# Nanobody design review: Spirochaetaceae chorismate mutase

The target is chorismate mutase from Spirochaetaceae.

Target sequence: MVTAVRGATTVEFDTESDTIDRVLELVDNLFESNKLEEFNIISIIFSVTDDLVAINPAAALRAKGGYGDYPLFCTQEPKSIGALKQAIRVLITWNGDGTKGIPCYLHNAKVLRPDLV

Starting nanobody, numbered sequentially rather than by an antibody scheme: QVQLQESGGGLVQAGGSLRLSCAASGGTISTYAMGWFRQAPGKEREFVAASSRSGVLTYYADSVRGRFTISRDNAKNTVYLEMNSLKPEDTAVYYCAAGKYVSEDNLGEESFDFWGQGTQVTVSS

This is the structural model for those sequences.
């Protein structure tokens, strides 16, 4: 059964190293919380705010060689007044068992889901 | 199947330091969470430290926090445990372990599928 989950984080400094660490932290948490199996992954889609230019989040995900060969895509987050700055969002889609996905919101991105404590 | 072999154990005086290594073969550690456990004579095996698959998230037992550091080198297929300020109560056989996932609430032996044979650490007073 196709299942999907969202997550988000922020980057403190627009550098390769901060972006790599924050993307890996976010995806590590999503894989752990949802017990994701590499062979079940359909796709991972990122969006990034226009104030982050140091490294593509898809490249950041693979920087330490821990994540496998499945479709990755990255798009730009729509601009809007008052929107969260320096944010990276992710959508992971996989073949699951019907269990609802467990989202992950980290650092300043927690303001996007204040209902998740 | 990944196979794990620890090294770097030995006899050390209290207050001293050791670095344990865990070399993996037959598979890569890059898709595994890695952990260290220890077992003193007559006691149950207990959690020491763990690293998420990327190495960005690390976890420590309270008894070793601030003294031990787990790290990994996925390119060398090796995980390390730097042990500083060693105490006699750190004397144990230390085991390296690999599993799919670790989290703050999921650090028990059941989270790990593959285990090394262990290396002895003895801390004299």
């Amino acid at each position: 059964m196709v299942t999907a989950v969202r997550g988000a984080t922020t980057v403190e400094f627009d550098t390769e190293s901060d972006t790599i660490d924050r993307v890996l932290e976010l995806v590590d948490n999503l894989f752990e919380s949802n017990k994701l199996e590499e062979f079940n992954i359909i796709s991972i889609i990122f969006s990034v705010t226009d104030d982050l230019v140091a490294i593509n989040p898809a490249a950041a995900l693979r920087a330490k060689g821990g994540y496998g060969d499945y479709p990755l895509f990255c798009t730009q987050e729509p601009k809007s007044i008052g929107a969260l700055k320096q944010a990276i969002r992710v959508l992971i889609t996989w073949n699951g068992d019907g269990t609802k996905g467990i989202p992950c919101y980290l650092h300043n991105a927690k303001v996007l889901r204040p209902d998740l404590v | 199947q990944v196979q794990l072999q620890e090294s770097g154990g030995g006899l050390v005086q209290a207050g001293g330091s050791l670095r344990l290594s865990c070399a993996a073969s037959g598979g890569t550690i890059s898709t595994y969470a890695m952990g260290w456990f220890r077992q003193a004579p007559g006691k149950e095996r207990e959690f020491v430290a763990a690293s998420s698959r990327s190495g960005v998230l690390t976890y420590y037992a309270d008894s070793v926090r601030g003294r031990f550091t787990i790290s990994r080198d996925n390119a060398k297929n090796t995980v390390y445990l730097e042990m500083n300020s060693l105490k006699p109560e750190d004397t144990a056989v230390y085991y390296c372990a690999a599993g799919k996932y670790v989290s703050e609430d999921n650090l028990g032996e059941e989270s790990f599928d593959f285990w090394g044979q262990g290396t002895q650490v003895t801390v004299s007073s």

All structures and outcomes described here are computed predictions, plausible but not confirmed by measurement.

## 1. V102I+S103Y

The CDR3 variant V102I+S103Y is predicted to bind much more weakly than the starting nanobody. In the parent sequence, V102 hydrogen-bonds to target E32 through its backbone, and S103 only grazes that glutamate. The variant has no reliable placement on the target. Both substitutions add bulk, so they may crowd the loop against the helix carrying E32, though their effects cannot be separated. Neither is kept.

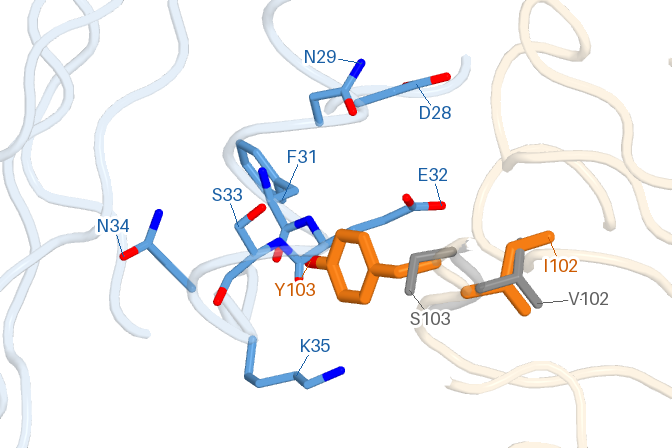
V102I+S103Y is laid onto the parent's pose near target F31, E32 and K35, with old side chains in gray, new ones in orange and target residues in blue. Only one of the repeated predictions is pictured each time, with dashes for its possible hydrogen bonds; some don't hold up in repeat predictions, and the text doesn't count them.

## 2. Y101G

Y101G, also in CDR3, is computed to be unfavorable. The parent's tyrosine lies against target F31, E32, K35 and L36, where a helix gives way to a loop, and hydrogen-bonds to the L36 backbone. With glycine, the binding geometry becomes uncertain. Removing the ring probably costs both packing and a polar anchor, and glycine may also loosen CDR3. The parent sequence stays as it is.

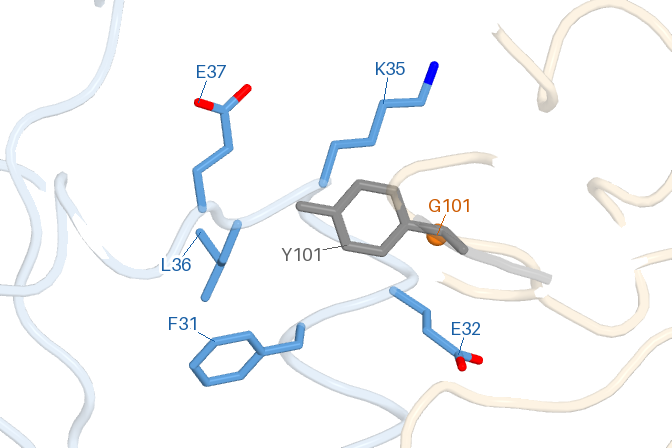
Binder substitution Y101G is shown beside target F31, E32, K35 and L36.

## 3. S30N+S111D

S30N+S111D is predicted to stabilize the complex. In CDR1, N30 makes the same kind of hydrogen bond to the backbone of target G65 that serine does. Position 111, in CDR3, has no lasting contact with the target as either residue.

The new contacts appear elsewhere: binder T31 settles against target E38, and binder R53 against target F31 and G66. The longer asparagine may let CDR1 and CDR2 seat a little differently, but neither substitution is tested alone. Both enter the parent sequence.

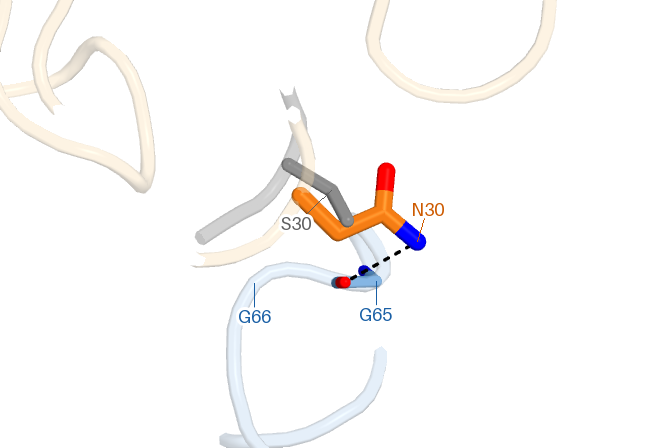
Binder substitution S30N is shown next to target G65 and G66.

## 4. S52T+Y101G

The pair S52T+Y101G is expected to hurt binding severely. In CDR2, T52 preserves the serine's hydrogen bond and packing with target D28. G101, however, retains only a glancing contact with target E32, whereas the tyrosine rests on F31, E32, K35 and L36 and bonds to the backbone of the last two.

The missing ring is the likelier cause, since Y101G is also unfavorable alone. The variant is set aside.

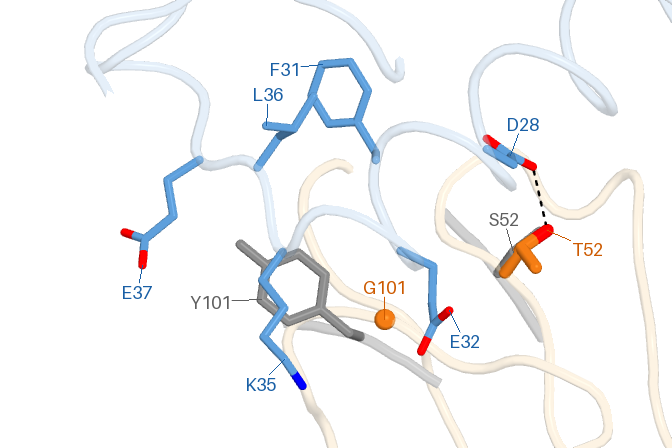
S52T+Y101G is shown with target D28, F31, E32, K35 and L36.

## 5. V102L+S103Y

V102L+S103Y is predicted to destabilize the complex greatly. In the current parent, V102 and S103 each just brush target E32, yet replacing them leaves no dependable bound arrangement.

This variant and variant 1 share S103Y, which casts suspicion on the tyrosine, although both also enlarge residue 102. A light contact evidently need not mean there is room to grow. The parent keeps V102 and S103.

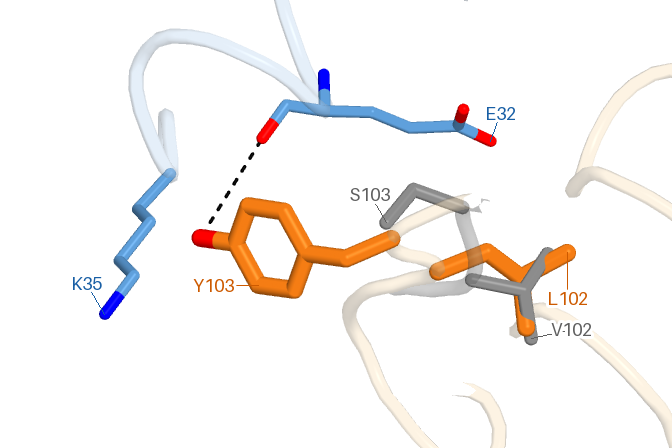
V102L+S103Y is shown near target E32 and K35.

## 6. N30S+Y101N

With N30S+Y101N, the nanobody is predicted to bind far more weakly. The parent uses N30 to reach the backbone of target G65, and Y101 to cover target F31, E32, K35 and L36. The variant's contacts cannot be assigned with confidence.

Serine at position 30 already supports the G65 bond in the starting design, so Y101N is the stronger suspect, though the reversion may contribute. Asparagine can hydrogen-bond, but it is probably too short and small to replace a ring here. Neither substitution is retained.

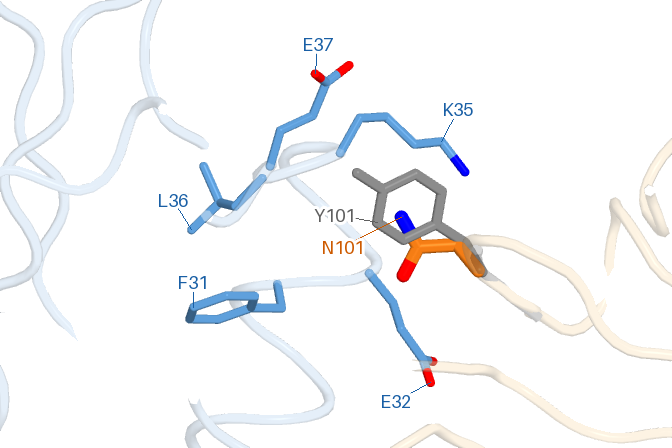
Y101N is laid onto the parent's pose beside target F31, E32, K35 and L36.

## 7. S52T+D113L

S52T+D113L is computed to be favorable. Like the serine it replaces, T52 lies against target D28 and hydrogen-bonds to it. CDR3 position 113 has no persistent target contact before or after, so the contacts do not explain the gain.

Threonine's branch could steady its hydroxyl, or removing an aspartate could ease repulsion from this acidic site. The result also supports Y101G as the main liability in variant 4. Both substitutions are carried forward, joining S30N+S111D.

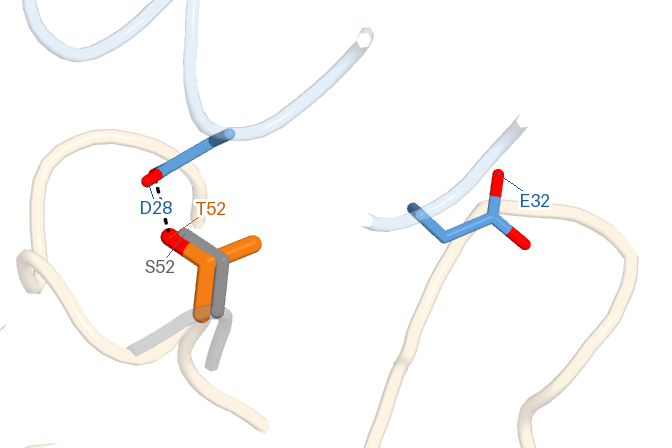
Binder substitution S52T is shown with target D28 and E32.

## 8. L57G+V102S

L57G+V102S is expected to hurt binding substantially. In the parent, L57 of CDR2 skims target E25, D28 and N29, while V102 lightly meets target E32. The variant has no well-defined position on the target.

Both substitutions remove hydrophobic bulk facing the same target helix. These side chains may shape their loops or shelter nearby hydrogen bonds, but the loss cannot be assigned to either one. The parent sequence is unchanged.

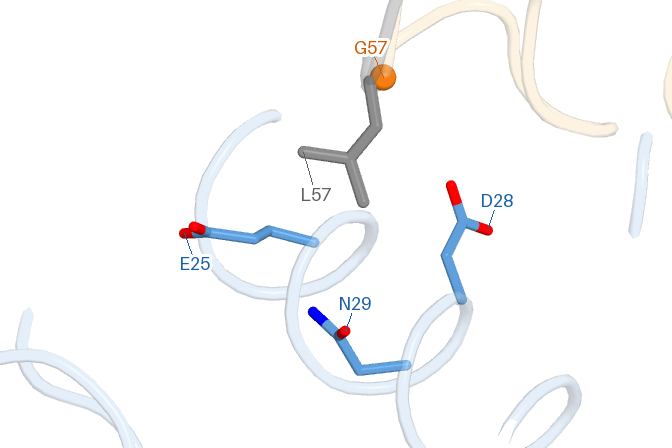
L57G is laid onto the parent's pose near target E25, D28 and N29.

## 9. S54W

The single CDR2 substitution S54W is computed to be strongly unfavorable. The parent's serine fits against target L24 and hydrogen-bonds to target D28, which binder T52 also engages. With tryptophan, no trustworthy binding mode emerges.

A small hydroxyl suits a carboxylate at close range. The indole removes that hydroxyl and probably needs more space than the site offers. S54 stays.

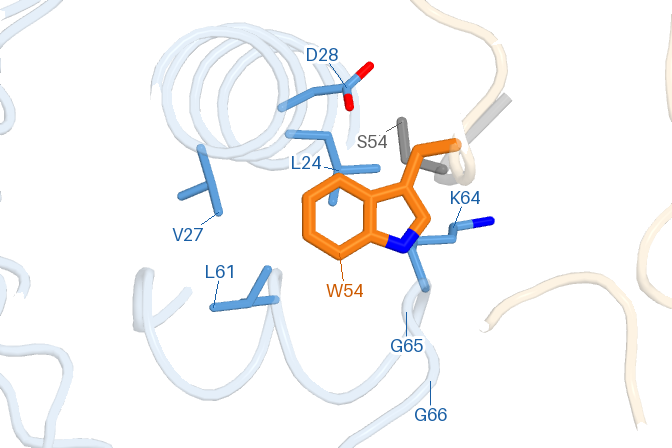
Binder substitution S54W is shown among target L24, V27, D28, L61 and K64.

## 10. Y101H

The Y101H variant is predicted to bind more tightly. In the parent, tyrosine contacts target F31, E32 and K35 and hydrogen-bonds to the backbone of K35 and L36. Histidine keeps those backbone bonds, lies against E32, K35 and L36, and adds a hydrogen bond to E32 while giving up F31. Nearby, binder T52 gains packing with target E32 and binder V102 regains its backbone bond to it, while binder S103 loses contact with it.

Together with the glycine and asparagine variants, this suggests that position 101 needs a ring that can also hydrogen-bond. The compact imidazole seems to serve the loop backbone and the glutamate at once. Y101H joins the parent sequence.

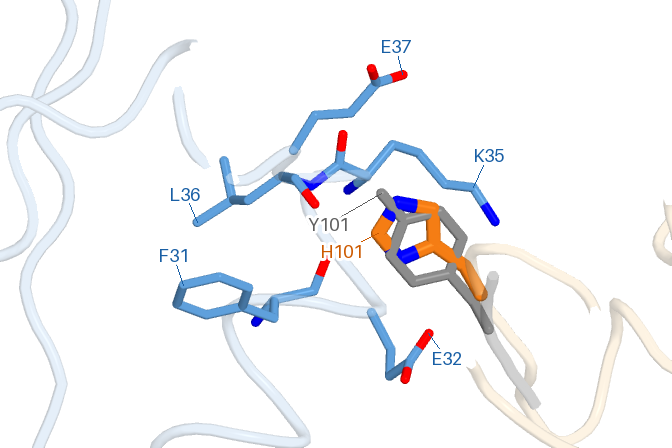
Binder substitution Y101H is shown with target F31, E32, K35 and L36.

## 11. T52N+L57M

T52N+L57M is predicted to destabilize the complex markedly. The parent's T52 hydrogen-bonds to target D28 and sits against D28 and E32, while L57 rests on target D28 and N29. The variant's placement is too uncertain to interpret.

Asparagine puts its polar group farther from the backbone than serine or threonine does, and methionine exchanges leucine's branched shape for a flexible chain. Either could disturb the fit around D28. Both are dropped.

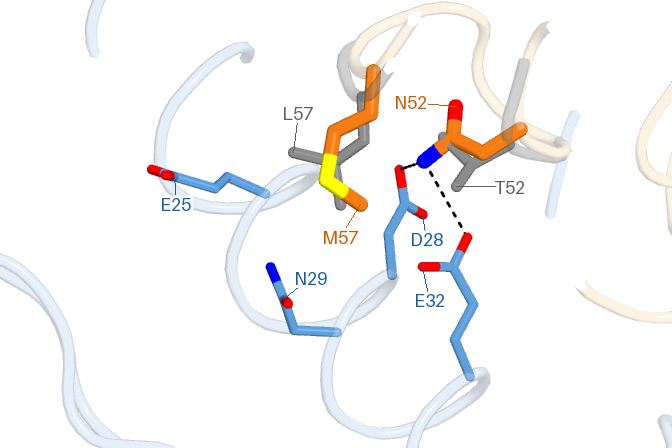
T52N+L57M is shown against target E25, D28, N29 and E32.

## 12. L57T

L57T is expected to hurt binding considerably. Leucine's packing against target D28 and N29 disappears, and threonine manages only a faint contact with target E25.

This variant isolates position 57 and shows that it matters in its own right. Leucine probably covers the carbon portions of these polar helix residues, which the shorter threonine cannot reach. The parent keeps L57.

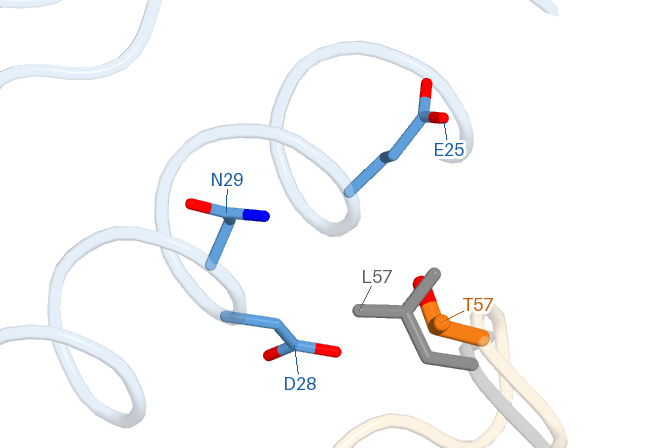
Binder substitution L57T is shown beside target E25, D28 and N29.

## 13. L57S

With L57S, binding is predicted to be much weaker. Serine gives up the leucine's contacts with target D28 and N29 and forms no stable replacement. The losses extend into CDR3: binder K100 no longer packs against target E37, and both H101 and the V102 backbone lose their hydrogen bonds to target E32.

L57 may therefore help set the angle at which the whole nanobody meets the helix, a reading consistent with the glycine, methionine and threonine variants. L57S is not adopted.

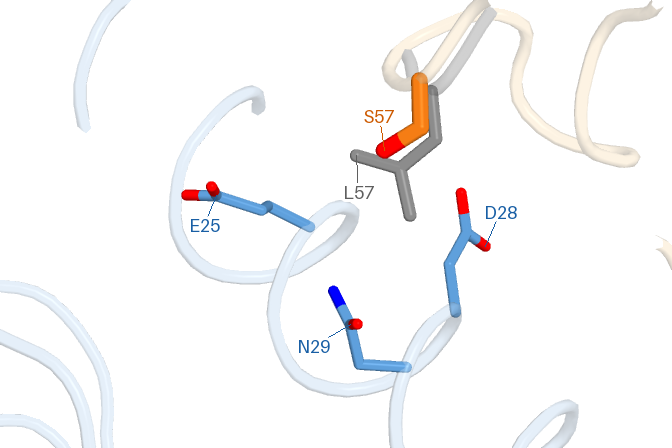
Binder substitution L57S is shown beside target E25, D28 and N29.

## 14. V56W+V102N

V56W+V102N is computed to be highly unfavorable. In the parent, V56 of CDR2 nestles against target L24 and E25, and the V102 backbone bonds to target E32. No convincing bound structure is found for the variant.

Tryptophan may be too large for the space beside L24. Asparagine could in principle keep a backbone bond, but it may alter the loop conformation that presents it. The two effects cannot be separated, and both valines remain.

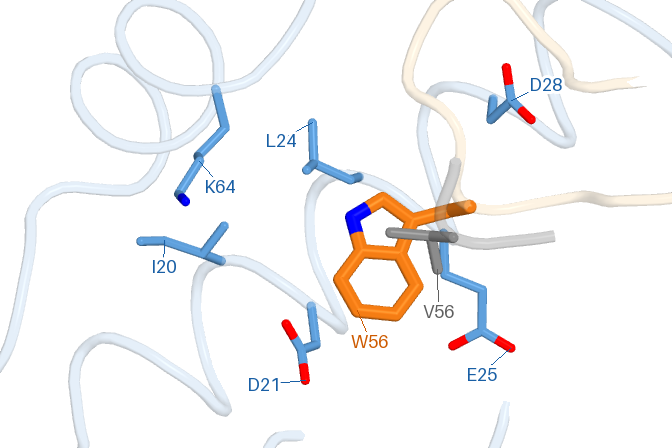
Binder substitution V56W is shown near target D21, L24, E25 and K64.

## 15. R53N

R53N, in CDR2, is predicted to weaken binding sharply. The parent's arginine forms a salt bridge with target E38, hydrogen-bonds to the backbone of target G66, and lies along F31, G66 and Y67. With asparagine, the nanobody cannot be placed reliably.

Asparagine is neutral and much shorter, so it presumably can neither pair with the glutamate in the same way nor span these separate parts of the target. R53 is retained.

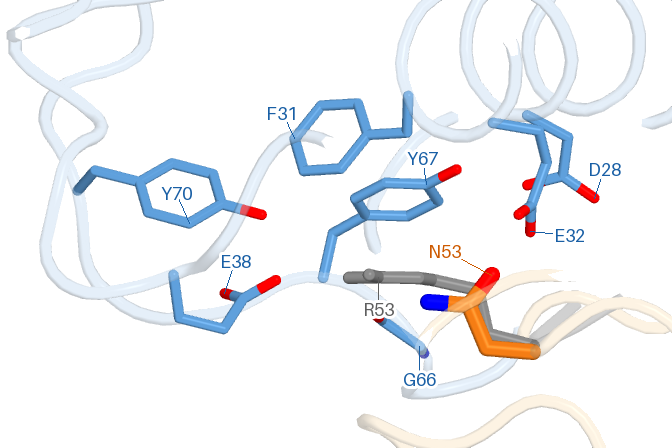
R53N is laid onto the parent's pose among target F31, E38, G66 and Y67.

## The resulting design and what the target favors

The best design overall is variant 10, which carries S30N+S52T+Y101H+S111D+D113L. It is predicted to bind far more tightly than the starting nanobody, and its interface is modelled with confidence.

Final sequence: QVQLQESGGGLVQAGGSLRLSCAASGGTINTYAMGWFRQAPGKEREFVAASTRSGVLTYYADSVRGRFTISRDNAKNTVYLEMNSLKPEDTAVYYCAAGKHVSEDNLGEEDFLFWGQGTQVTVSS

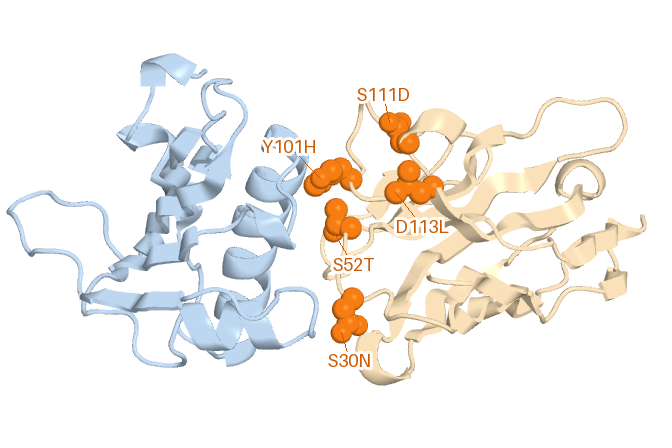
The final complex is shown with the target in pale blue, the binder in pale orange and the side chains that differ from the start as orange spheres.

The predictions favor a binder that offers hydrogen-bond donors and positive charges to the acidic surface formed by target D28, E32, E37 and E38. CDR2 carries much of the interface. It does best with small hydroxyl side chains at 52 and 54 for target D28, arginine at 53 to link target E38 with the G66 loop, and leucine at 57 against target D28 and N29. Binder V56 supplies a compact hydrophobic contact with target L24.

In CDR3, the predictions favor a hydrogen-bonding ring at 101, with histidine ahead of tyrosine, to engage target E32 and the backbone of K35 and L36. Binder V102 adds a backbone bond to E32. At the edges, binder N30 bonds to the backbone of target G65, binder T31 meets target E38, binder K100 forms a salt bridge with target E37, and framework N74 bonds to the backbone of target K64. The last three positions are untested, and S30N, S111D, S52T and D113L are supported only as pairs.

The modelled results argue most directly against shortening binder R53 or L57, removing the ring at 101, and putting a bulky residue at 54. Paired substitutions also counsel caution with asparagine at 52, large aromatics at 56 or 103, and replacements for V102, even where the existing contact looks slight.